Designing a nanobody against zebrafish Band 4.1-like protein 4

This site on Band 4.1-like protein 4 (epb41l4a) from Danio rerio poses a mixed chemical problem. Strands and a helical face present aromatic and aliphatic side chains among lysines, arginines and carboxylates, so a binder has to cover nonpolar surface while compensating the polar groups it strips of water.

The target sequence: FYCEVLLLDESKLILTTQQQGIKKSTRGSVVLDYVFSHVNLAETEYFGVRYCDRSHQTFWLDPSKTLAEHKDLIATGPPYTLYFGVKFYAEDPGKLKEEITRYQFFLQVKQDVLQGRLPCAFNISAQLAALAIQSELGDYDPYKHTAGYVSEYRFVPDQKEDLEDSIEQIHKTLLGQVPAEAENNYLAIAKTLEMYGVDLHPVFGEKQAEYFLGLTPVGVVVYKNKTQVGKYFWPRITKVYFKETQFELRVLGRDCNETSFFFDAASKTACKNLWKCCVEHHTFFRMPE

The starting nanobody: ELQLVESGGGLVQAGGSLTVSCAASGRTFSSYAMGWSRQAPGKERELVAGITYGGSTYYADTVKGRFTISRDNAKNTLYLQMNSLKPEDTAMYYCAAGDEGTYTIHPSEYDYWGQGTQVTVSG

Backbone model:
Amino acid sequence: FYCEVLLLDESKLILTTQQQGIKKSTRGSVVLDYVFSHVNLAETEYFGVRYCDRSHQTFWLDPSKTLAEHKDLIATGPPYTLYFGVKFYAEDPGKLKEEITRYQFFLQVKQDVLQGRLPCAFNISAQLAALAIQSELGDYDPYKHTAGYVSEYRFVPDQKEDLEDSIEQIHKTLLGQVPAEAENNYLAIAKTLEMYGVDLHPVFGEKQAEYFLGLTPVGVVVYKNKTQVGKYFWPRITKVYFKETQFELRVLGRDCNETSFFFDAASKTACKNLWKCCVEHHTFFRMPE
Amino acid sequence: ELQLVESGGGLVQAGGSLTVSCAASGRTFSSYAMGWSRQAPGKERELVAGITYGGSTYYADTVKGRFTISRDNAKNTLYLQMNSLKPEDTAMYYCAAGDEGTYTIHPSEYDYWGQGTQVTVSG
């Protein structure tokens, strides 16, 4: 067994039979524990390890199953590639108890912005990027940060010179913010964005109309043409069911009547994965602390 | 056909603890979603705890923090650990099973049922 676990800081953790004793009979929880220990996490409930199948579908490693029971993972290797990341986005990352937990959230959300999963307007993009630069470089210093220094870093998918100029001007205003403070301020802004913590799954409705189901910290959101057309909070969801490619979400209305919504996934595998992710979100978020 | 048999019910004092068990036979236990429901005299059956095919657990608000559902796939056995028992917990407790896609608060969505075990909380 040979795998690389890609971490959020762009480093790798190599796990092998020879070094760690990891075999196909090893439970996913053992792999997760190695990763959590390596990054010094105690608040592990927010995090997981993902893999992609040959069809580029993404799955969370199941801690209760052996690696061999992850058939779509085993079919991809050896070698195997795993991805550490945030599984359940805290609604308020500022309430996370440990700085190392907030740091990992910062790294994840920074990646989400960079890869276009968390869209933000020009002014918000500039603020986030300036906070990221303050964390990475410290205070603006005209002898270190020569003209165009922002262009050596990437913070958003379409980073043009006008944005980079704005980032520099904001960086100059952040003097005295230590890295942890800048990272917390980054998260405080990012948590307010519409797509924060949204796990999108493509589905089809009636007449094969295309939708996305967003699994979010507060509930399930239905998107059509990038527009929210429905929002169902976790405490109002009374049933999540799948059979074959059909997915059912049942919701309790204010009138005490329940309504079922039906969607089709592209495959049986995609449907089961959507169901599993939805159930896991519901169990994690339906009971606010 | 999946067969479910509950055991471990009895009389217990308020504040006490009790574990009820459900033995499953017939088919592969690990492929089912499982749950515990209860029915008090004159009341409708209510779901108190569930465990999905994937192992996620969930609880009715009235028992959360006091009850723990678990399963042992090697023994084909479902458990409900009940702590800090109250007289309101007095009921017939039923083991239930549904197909792998089942995740619901509604007892009627389960396909297989045991005969029940009585739990009585005095005091």
């Amino acid at each position: 067994f040979y795998c690389e676990v890609l971490l959020l800081d762009e480093s790798k953790l190599i796990l092998t039979t020879q070094q760690q004793g990891i075999k196909k009979s090893t439970r996913g929880s053992v792999v997760l524990d190695y990763v959590f220990s390596h990054v010094n996490l105690a608040e592990t409930e927010y995090f997981g390890v993902r893999y992609c199948d040959r069809s580029h579908q993404t799955f969370w490693l199941d801690p209760s199953k052996t690696l061999a029971e992850h058939k779509d993972l085993i079919a991809t290797g050896p070698p195997y590639t795993l991805y550490f990341g945030v599984k359940f986005y805290a609604e308020d990352p500022g309430k996370l108890k440990e700085e190392i937990t907030r740091y990992q959230f910062f790294l994840q959300v920074k990646q989400d912005v960079l890869q276009g999963r968390l869209p933000c307007a020009f002014n918000i993009s500039a603020q986030l990027a300036a906070l990221a630069i303050q964390s990475e470089l410290g205070d603006y210093d005209p002898y270190k940060h020569t003209a165009g220094y922002v262009s050596e870093y990437r913070f958003v998918p379409d980073q043009k010179e006008d944005l980079e100029d704005s980032i520099e001007q904001i960086h100059k205003t952040l003097l005295g913010q230590v890295p942890a403070e800048a990272e917390n301020n980054y998260l405080a802004i990012a948590k307010t964005l519409e797509m924060y913590g949204v796990d999108l799954h493509p589905v089809f409705g009636e007449k094969q109309a295309e939708y996305f189901l967003g699994l979010t910290p507060v509930g399930v959101v239905v998107y059509k043409n990038k527009t929210q057309v429905g929002k169902y909070f976790w405490p109002r969801i009374t049933k999540v069911y799948f059979k074959e490619t059909q997915f059912e979400l049942r919701v309790l209305g204010r009138d005490c009547n329940e309504t079922s919504f039906f969607f089709d996934a592209a495959s049986k595998t995609a449907c089961k994965n959507l169901w599993k992710c939805c159930v896991e979100h519901h169990t994690f978020f339906r009971m606010p602390e | 056909e999946l067969q479910l048999v509950e055991s471990g019910g009895g009389l217990v004092q308020a504040g006490g603890s009790l574990t009820v068990s459900c033995a499953a036979s017939g088919r592969t236990f690990s492929s089912y979603a499982m749950g515990w429901s209860r029915q008090a005299p004159g009341k409708e059956r209510e779901l108190v705890a569930g465990i999905t095919y994937g192992g996620s657990t969930y609880y009715a608000d009235t028992v959360k923090g006091r009850f723990t559902i678990s399963r042992d796939n090697a023994k084909n056995t479902l458990y409900l650990q009940m702590n800090s028992l109250k007289p309101e917990d007095t009921a017939m407790y039923y083991c239930a099973a549904g197909d792998e896609g089942t995740y619901t608060i509604h007892p009627s969505e389960y396909d297989y049922w045991g005969q029940g075990t009585q739990v009585t909380v005095s005091g």

Numbering runs sequentially along each chain and follows no antibody scheme. All structures and outcomes here are computed, and none is confirmed by experiment. Each variant is built on the best design so far, the reference, and compared with it.

1. D99L/E100L/G101F/I105A alters the binder's CDR3. Asp99 hydrogen-bonds to target Tyr241, while Glu100 lies against target Phe242 and pairs with Lys272. The backbones of Gly101 and Ile105 bond to target Trp275 and Thr238, respectively. The sequence containing these substitutions is predicted to bind far more loosely, and the starting design remains the reference. The variant has no reliable placement, so its contacts cannot be read. Lost polar partners or crowding at the glycine could be responsible, but their effects cannot be separated.

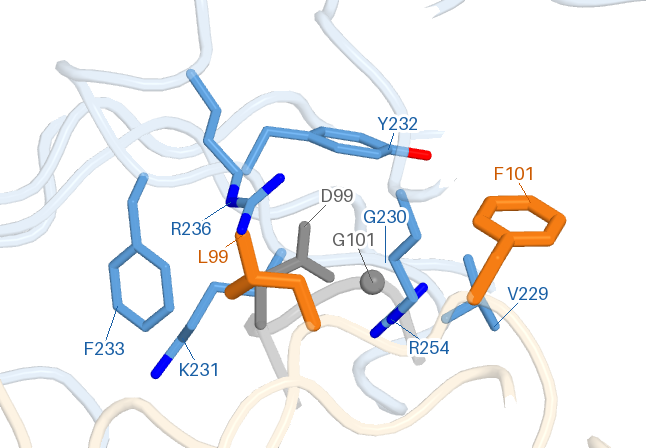
G101F and D99L with the reference superposed on the variant, old side chains in gray, new ones in orange, and target residues including Tyr232, Phe233 and Arg236 in blue. Only one of the repeated predictions is pictured each time, with dashes for its possible hydrogen bonds; the discussion ignores those that don't recur across predictions.

2. Y58Q/G101Y/T104I/H106R spans CDR2 and CDR3. Binder Tyr58 has no stable partner, Gly101 bonds to target Trp275, Thr104 bonds to the target's Thr238 backbone and touches Lys239, and His106 bonds to target Glu258. What this set does, basically, is reduce predicted binding sharply, and it is dropped. Again no dependable arrangement emerges. Both variants so far put a ring at position 101, which suggests that the loop needs glycine's small size or flexibility, though neither isolates that change.

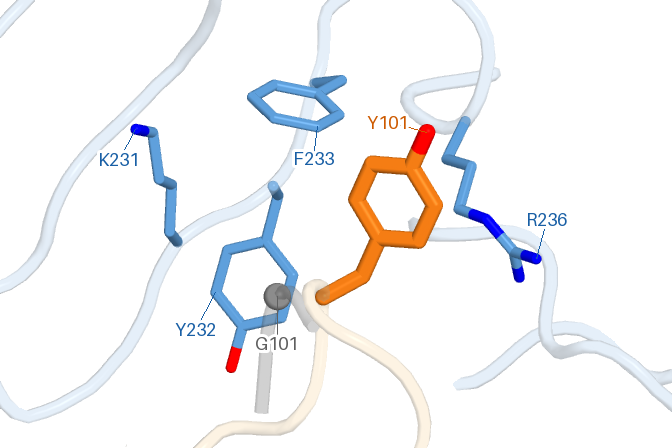
G101Y with the reference superposed on the variant, beside target Lys231, Tyr232, Phe233 and Arg236.

3. Y53E replaces a CDR2 tyrosine that rests against target Lys272. In this variant, modelled recognition of the target is probably poorer than in the reference, which stands. Glu53 only grazes target Trp275 and forms no salt bridge with the lysine, and binder Asp99 loses its packing against target Tyr241. Presumably a carboxylate needs a suitable direction as well as proximity to profit from a positive charge.

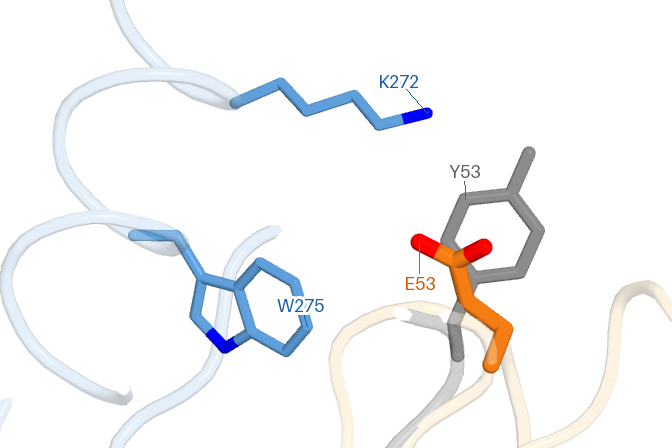
Y53E with target Lys272 and Trp275.

4. R27F/S31D/Y53S/S56Y changes CDR1 and CDR2. Binder Arg27, Ser31 and Tyr53 show no persistent contact in this comparison, and Ser56 just brushes target Val279, Glu280 and Thr283. Where these substitutions are made, predicted affinity climbs, and the variant becomes the reference. Tyr56 lies across target Val279 and Glu280 and hydrogen-bonds to the glutamate, while the other new residues find no regular partner. Fuller coverage of the helix may help in this background, but the gain belongs to the whole set.

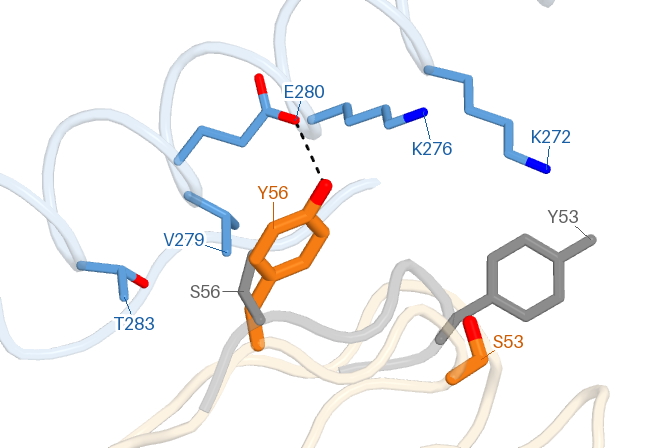
S56Y and Y53S with target Lys272, Lys276, Val279, Glu280 and Thr283.

5. T52L/Y103W/T104Q involves both the helical and strand contacts. Binder Thr52 leans on target Trp275, and Thr104 engages target Thr238 and Lys239. Tyr103 pairs its backbone with target Val240, fits against Val240, Val279 and His282, and hydrogen-bonds to His282 and Thr283. The sequence containing these changes is expected to bind far more loosely and is set aside. Its position on the target is uncertain. Each replacement is larger and removes a hydroxyl, so crowding and lost hydrogen bonds are both plausible causes.

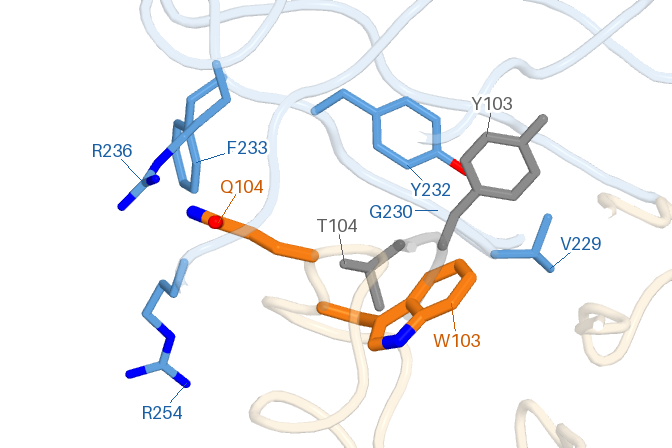
Y103W and T104Q with the reference superposed on the variant, near target Tyr232, Phe233, Arg236 and Arg254.

6. Y56W/S108D enlarges the ring lying on target Val279 and Glu280 and changes a CDR3 serine with no lasting contact. What the pair does, basically, is leave computed binding about as it was, so the reference stays. Trp56 retains the packing and a hydrogen bond to target Glu280 and also reaches Thr283, while Asp108 remains unengaged. The extra aromatic surface apparently adds little.

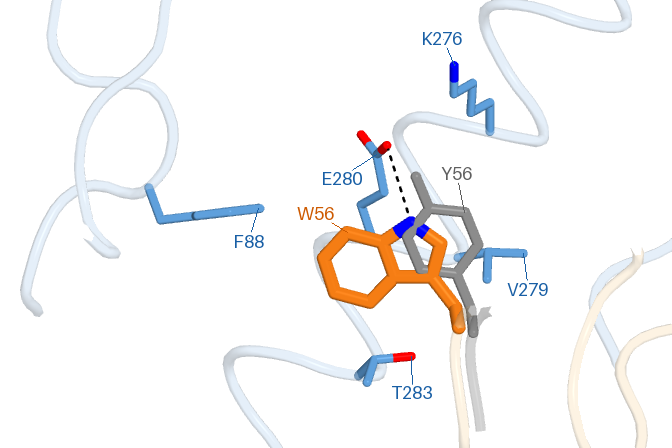
Y56W with target Phe88, Lys276, Val279, Glu280 and Thr283.

7. G54E/Y58W/K64S/S108E changes binder Gly54, Tyr58 and Ser108, which lack stable contacts, and framework Lys64, which skims target Arg286. In this variant, predicted recognition is improved over the reference, and all four substitutions carry forward. Glu54 forms salt bridges with target Lys65, Lys272 and Lys276 and lies against Lys276, despite the nearby negative charge of target Asp62. Trp58 meets target Thr238 and His282, while Ser64 and Glu108 have no regular partners. A carboxylate within a lysine cluster is the most persuasive explanation, although it is not tested alone.

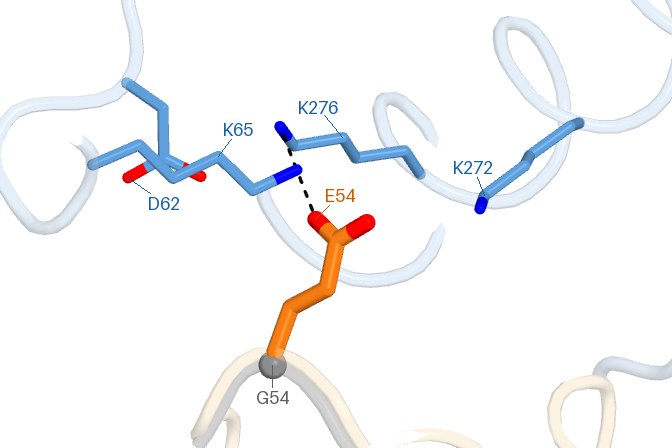
G54E with target Asp62, Lys65, Lys272 and Lys276.

8. Y56S removes the ring that covers target Val279 and hydrogen-bonds to Glu280. Where this substitution is made, modelled affinity is essentially preserved, and the reference keeps its tyrosine. Ser56 makes only glancing contact with the helix, binder Trp58 loses its packing, and Glu54 gains contact with target Trp275. A ring at position 56 thus seems dispensable in this background, perhaps because Glu54 now holds CDR2 in place.

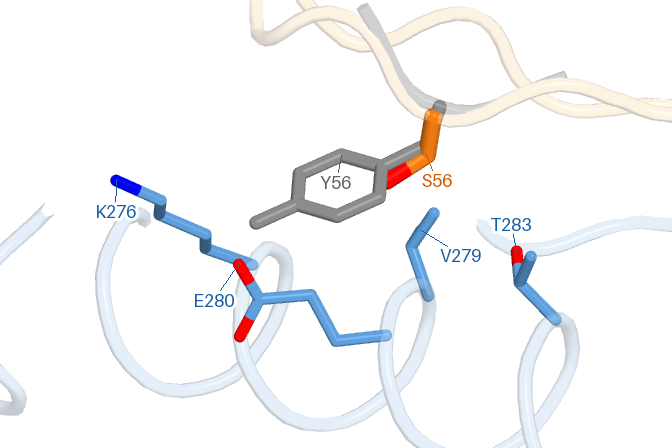
Y56S with target Lys276, Val279, Glu280 and Thr283.

9. G55R/Y56S/W58Y replaces an unengaged binder glycine, the tyrosine on target Val279 and Glu280, and the tryptophan on target Thr238 and His282. The sequence containing these substitutions is predicted to bind slightly more tightly and becomes the reference. The new contacts are all light: Arg55 with target Ser64, Ser56 with the helix, and Tyr58 with target Arg286. Binder Glu54, however, gains packing against target Lys272 and Trp275. The loop may settle better around that glutamate, since the substituted residues' own contacts do not explain the gain.

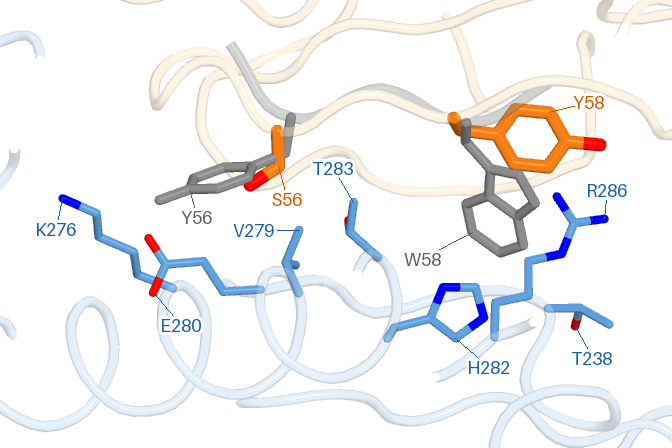
Y56S and W58Y with target residues including Thr238, Val279, Glu280, His282 and Arg286.

10. G50M/S64E/A96V changes binder positions in CDR2, the framework and CDR3, none of which regularly meets the target. Basically, this leaves predicted binding as it was, and nothing is carried forward. Glu64 reaches target Met287, Met50 and Val96 make no stable contact, and binder Tyr103 loses its hydrogen bond to target Thr283. These differences may cancel, or each may simply be minor.

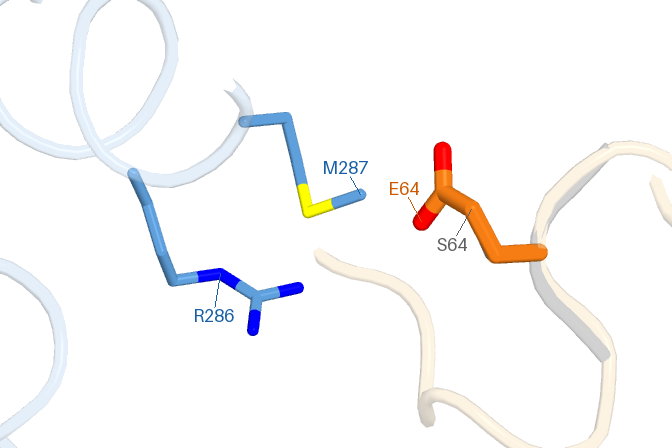
S64E with target Arg286 and Met287.

11. G50M/S56A/E108D alters binder Gly50 and Glu108, both without lasting contacts, and Ser56, which grazes target Val279, Glu280 and Thr283. In this variant, computed recognition is about equal to that of the reference, which is retained. Of the new residues only Ala56 touches the target, lightly, at Val279 and Thr283. Binder Tyr58 gains a hydrogen bond to target Arg286 as Tyr103 loses its bond to target Thr283. The serine hydroxyl appears to matter little.

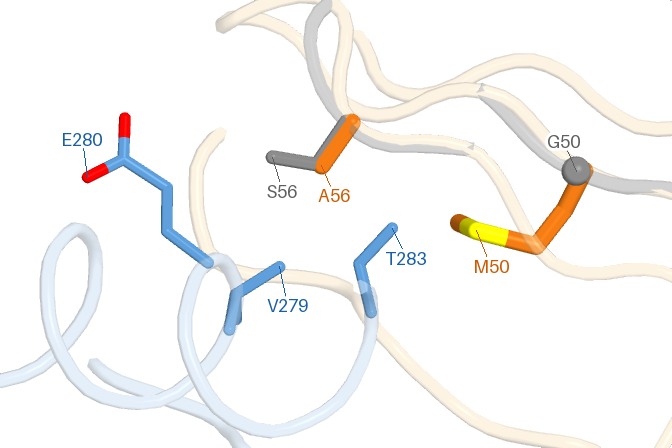
S56A and G50M with target Val279, Glu280 and Thr283.

12. G50T/S56A/I105L changes the same glycine and serine along with binder Ile105, which lies against target Thr238 and pairs with its backbone. Where these substitutions are made, expected affinity slips slightly, and the reference stands. Thr50 has no stable contact, Ala56 settles on target Val279, and Tyr58 on target His282. Leu105 only brushes target Thr238 and lacks the backbone bond, and binder His106 loses its packing against target Glu258. Beta-branched isoleucine may better support the extended backbone needed for pairing, though Thr50 could also contribute to the loss.

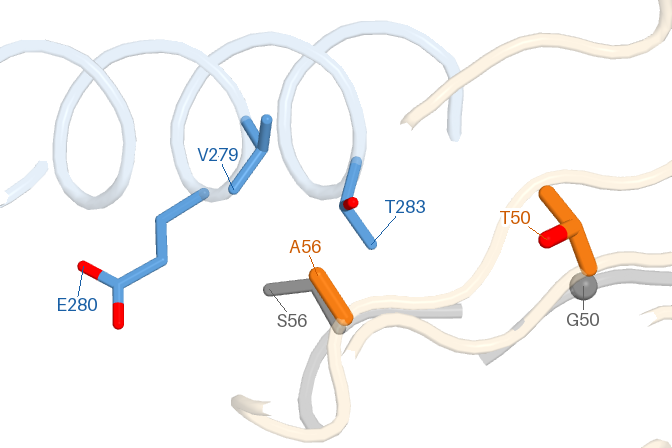
S56A and G50T with target Val279, Glu280 and Thr283.

13. G50M/E108D changes the unengaged binder glycine and glutamate while keeping Ser56. The sequence containing this pair is predicted to bind with about unchanged tightness and is not adopted. Neither new residue finds a target partner. Binder Tyr58 gains contact with target His282, and Tyr103 again loses its bond to target Thr283. That bond disappears in every Met50 variant without evident cost, so it is probably a minor part of the tyrosine's role.

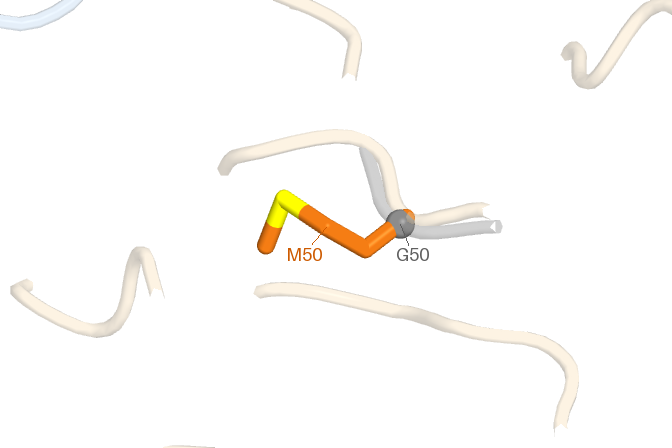
G50M, with no target residue close enough to be drawn.

14. G50L/R55G/S56A replaces binder Gly50, which has no regular partner, Arg55, which skims target Ser64, and Ser56 beside the helix. What this set does, basically, is reduce modelled binding slightly, leaving the reference in place. Leu50 and Gly55 make no lasting contact, and Ala56 grazes target Val279 and Thr283. The contacts of binder Tyr58 and Tyr103 change as in variant 13. Together with variant 9, this hints that Arg55 helps a little, perhaps through loop shape or charge, but an effect of Leu50 cannot be excluded.

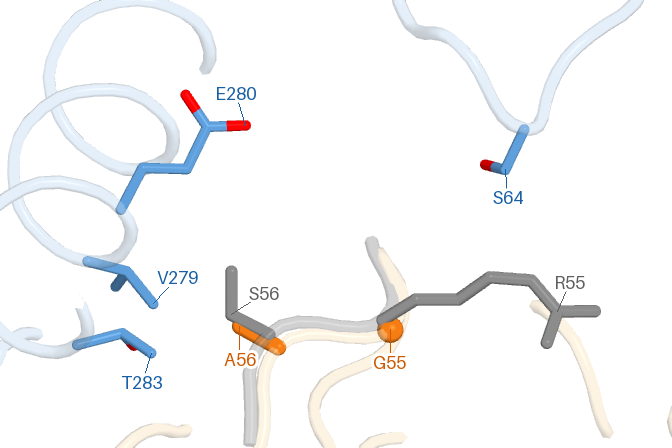
S56A and R55G with target Ser64, Val279, Glu280 and Thr283.

The best design overall is variant 9, which carries R27F/S31D/Y53S/G54E/G55R/K64S/S108E, with positions 56 and 58 back at their original residues. It is predicted to bind far better than the start, and its interface is modelled with confidence.

Its sequence: ELQLVESGGGLVQAGGSLTVSCAASGFTFSDYAMGWSRQAPGKERELVAGITSERSTYYADTVSGRFTISRDNAKNTLYLQMNSLKPEDTAMYYCAAGDEGTYTIHPEEYDYWGQGTQVTVSG

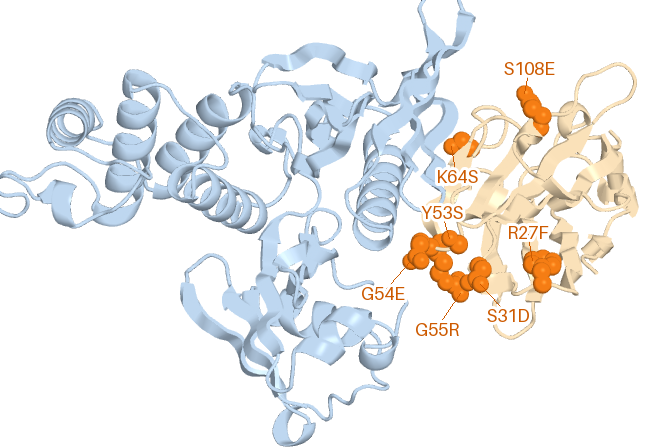
The whole final complex, with the target pale blue, the binder pale orange and the side chains that differ from the start as orange spheres.

The predictions favor a binder whose CDR3 pairs with the target strand, joining the backbones of Gly101, Tyr103 and Ile105 to target Phe242, Val240 and Thr238. That appears to suit glycine at 101, tyrosine at 103 reaching target Val279 and His282, and beta-branched residues at 104 and 105. Polar side chains complete the fit: Asp99 with target Tyr241, Glu100 with target Lys272, His106 with target Glu258, and Glu109 with target Lys239 and Arg250.

Along the helix, the predictions favor a compact Thr52 against target Trp275 and a glutamate at 54 among target Lys65, Lys272 and Lys276, possibly helped by arginine at 55. The binder's Tyr59 backbone and Asp61 hold target Arg286. Position 56 accepts small or aromatic residues, and enlarging position 50 brings no predicted gain. The changes to avoid are bulkier residues at 52, 101, 103 and 104 and removal of the acids at 99 and 100, all tested only in combination, and more tentatively glutamate at 53 and leucine at 105.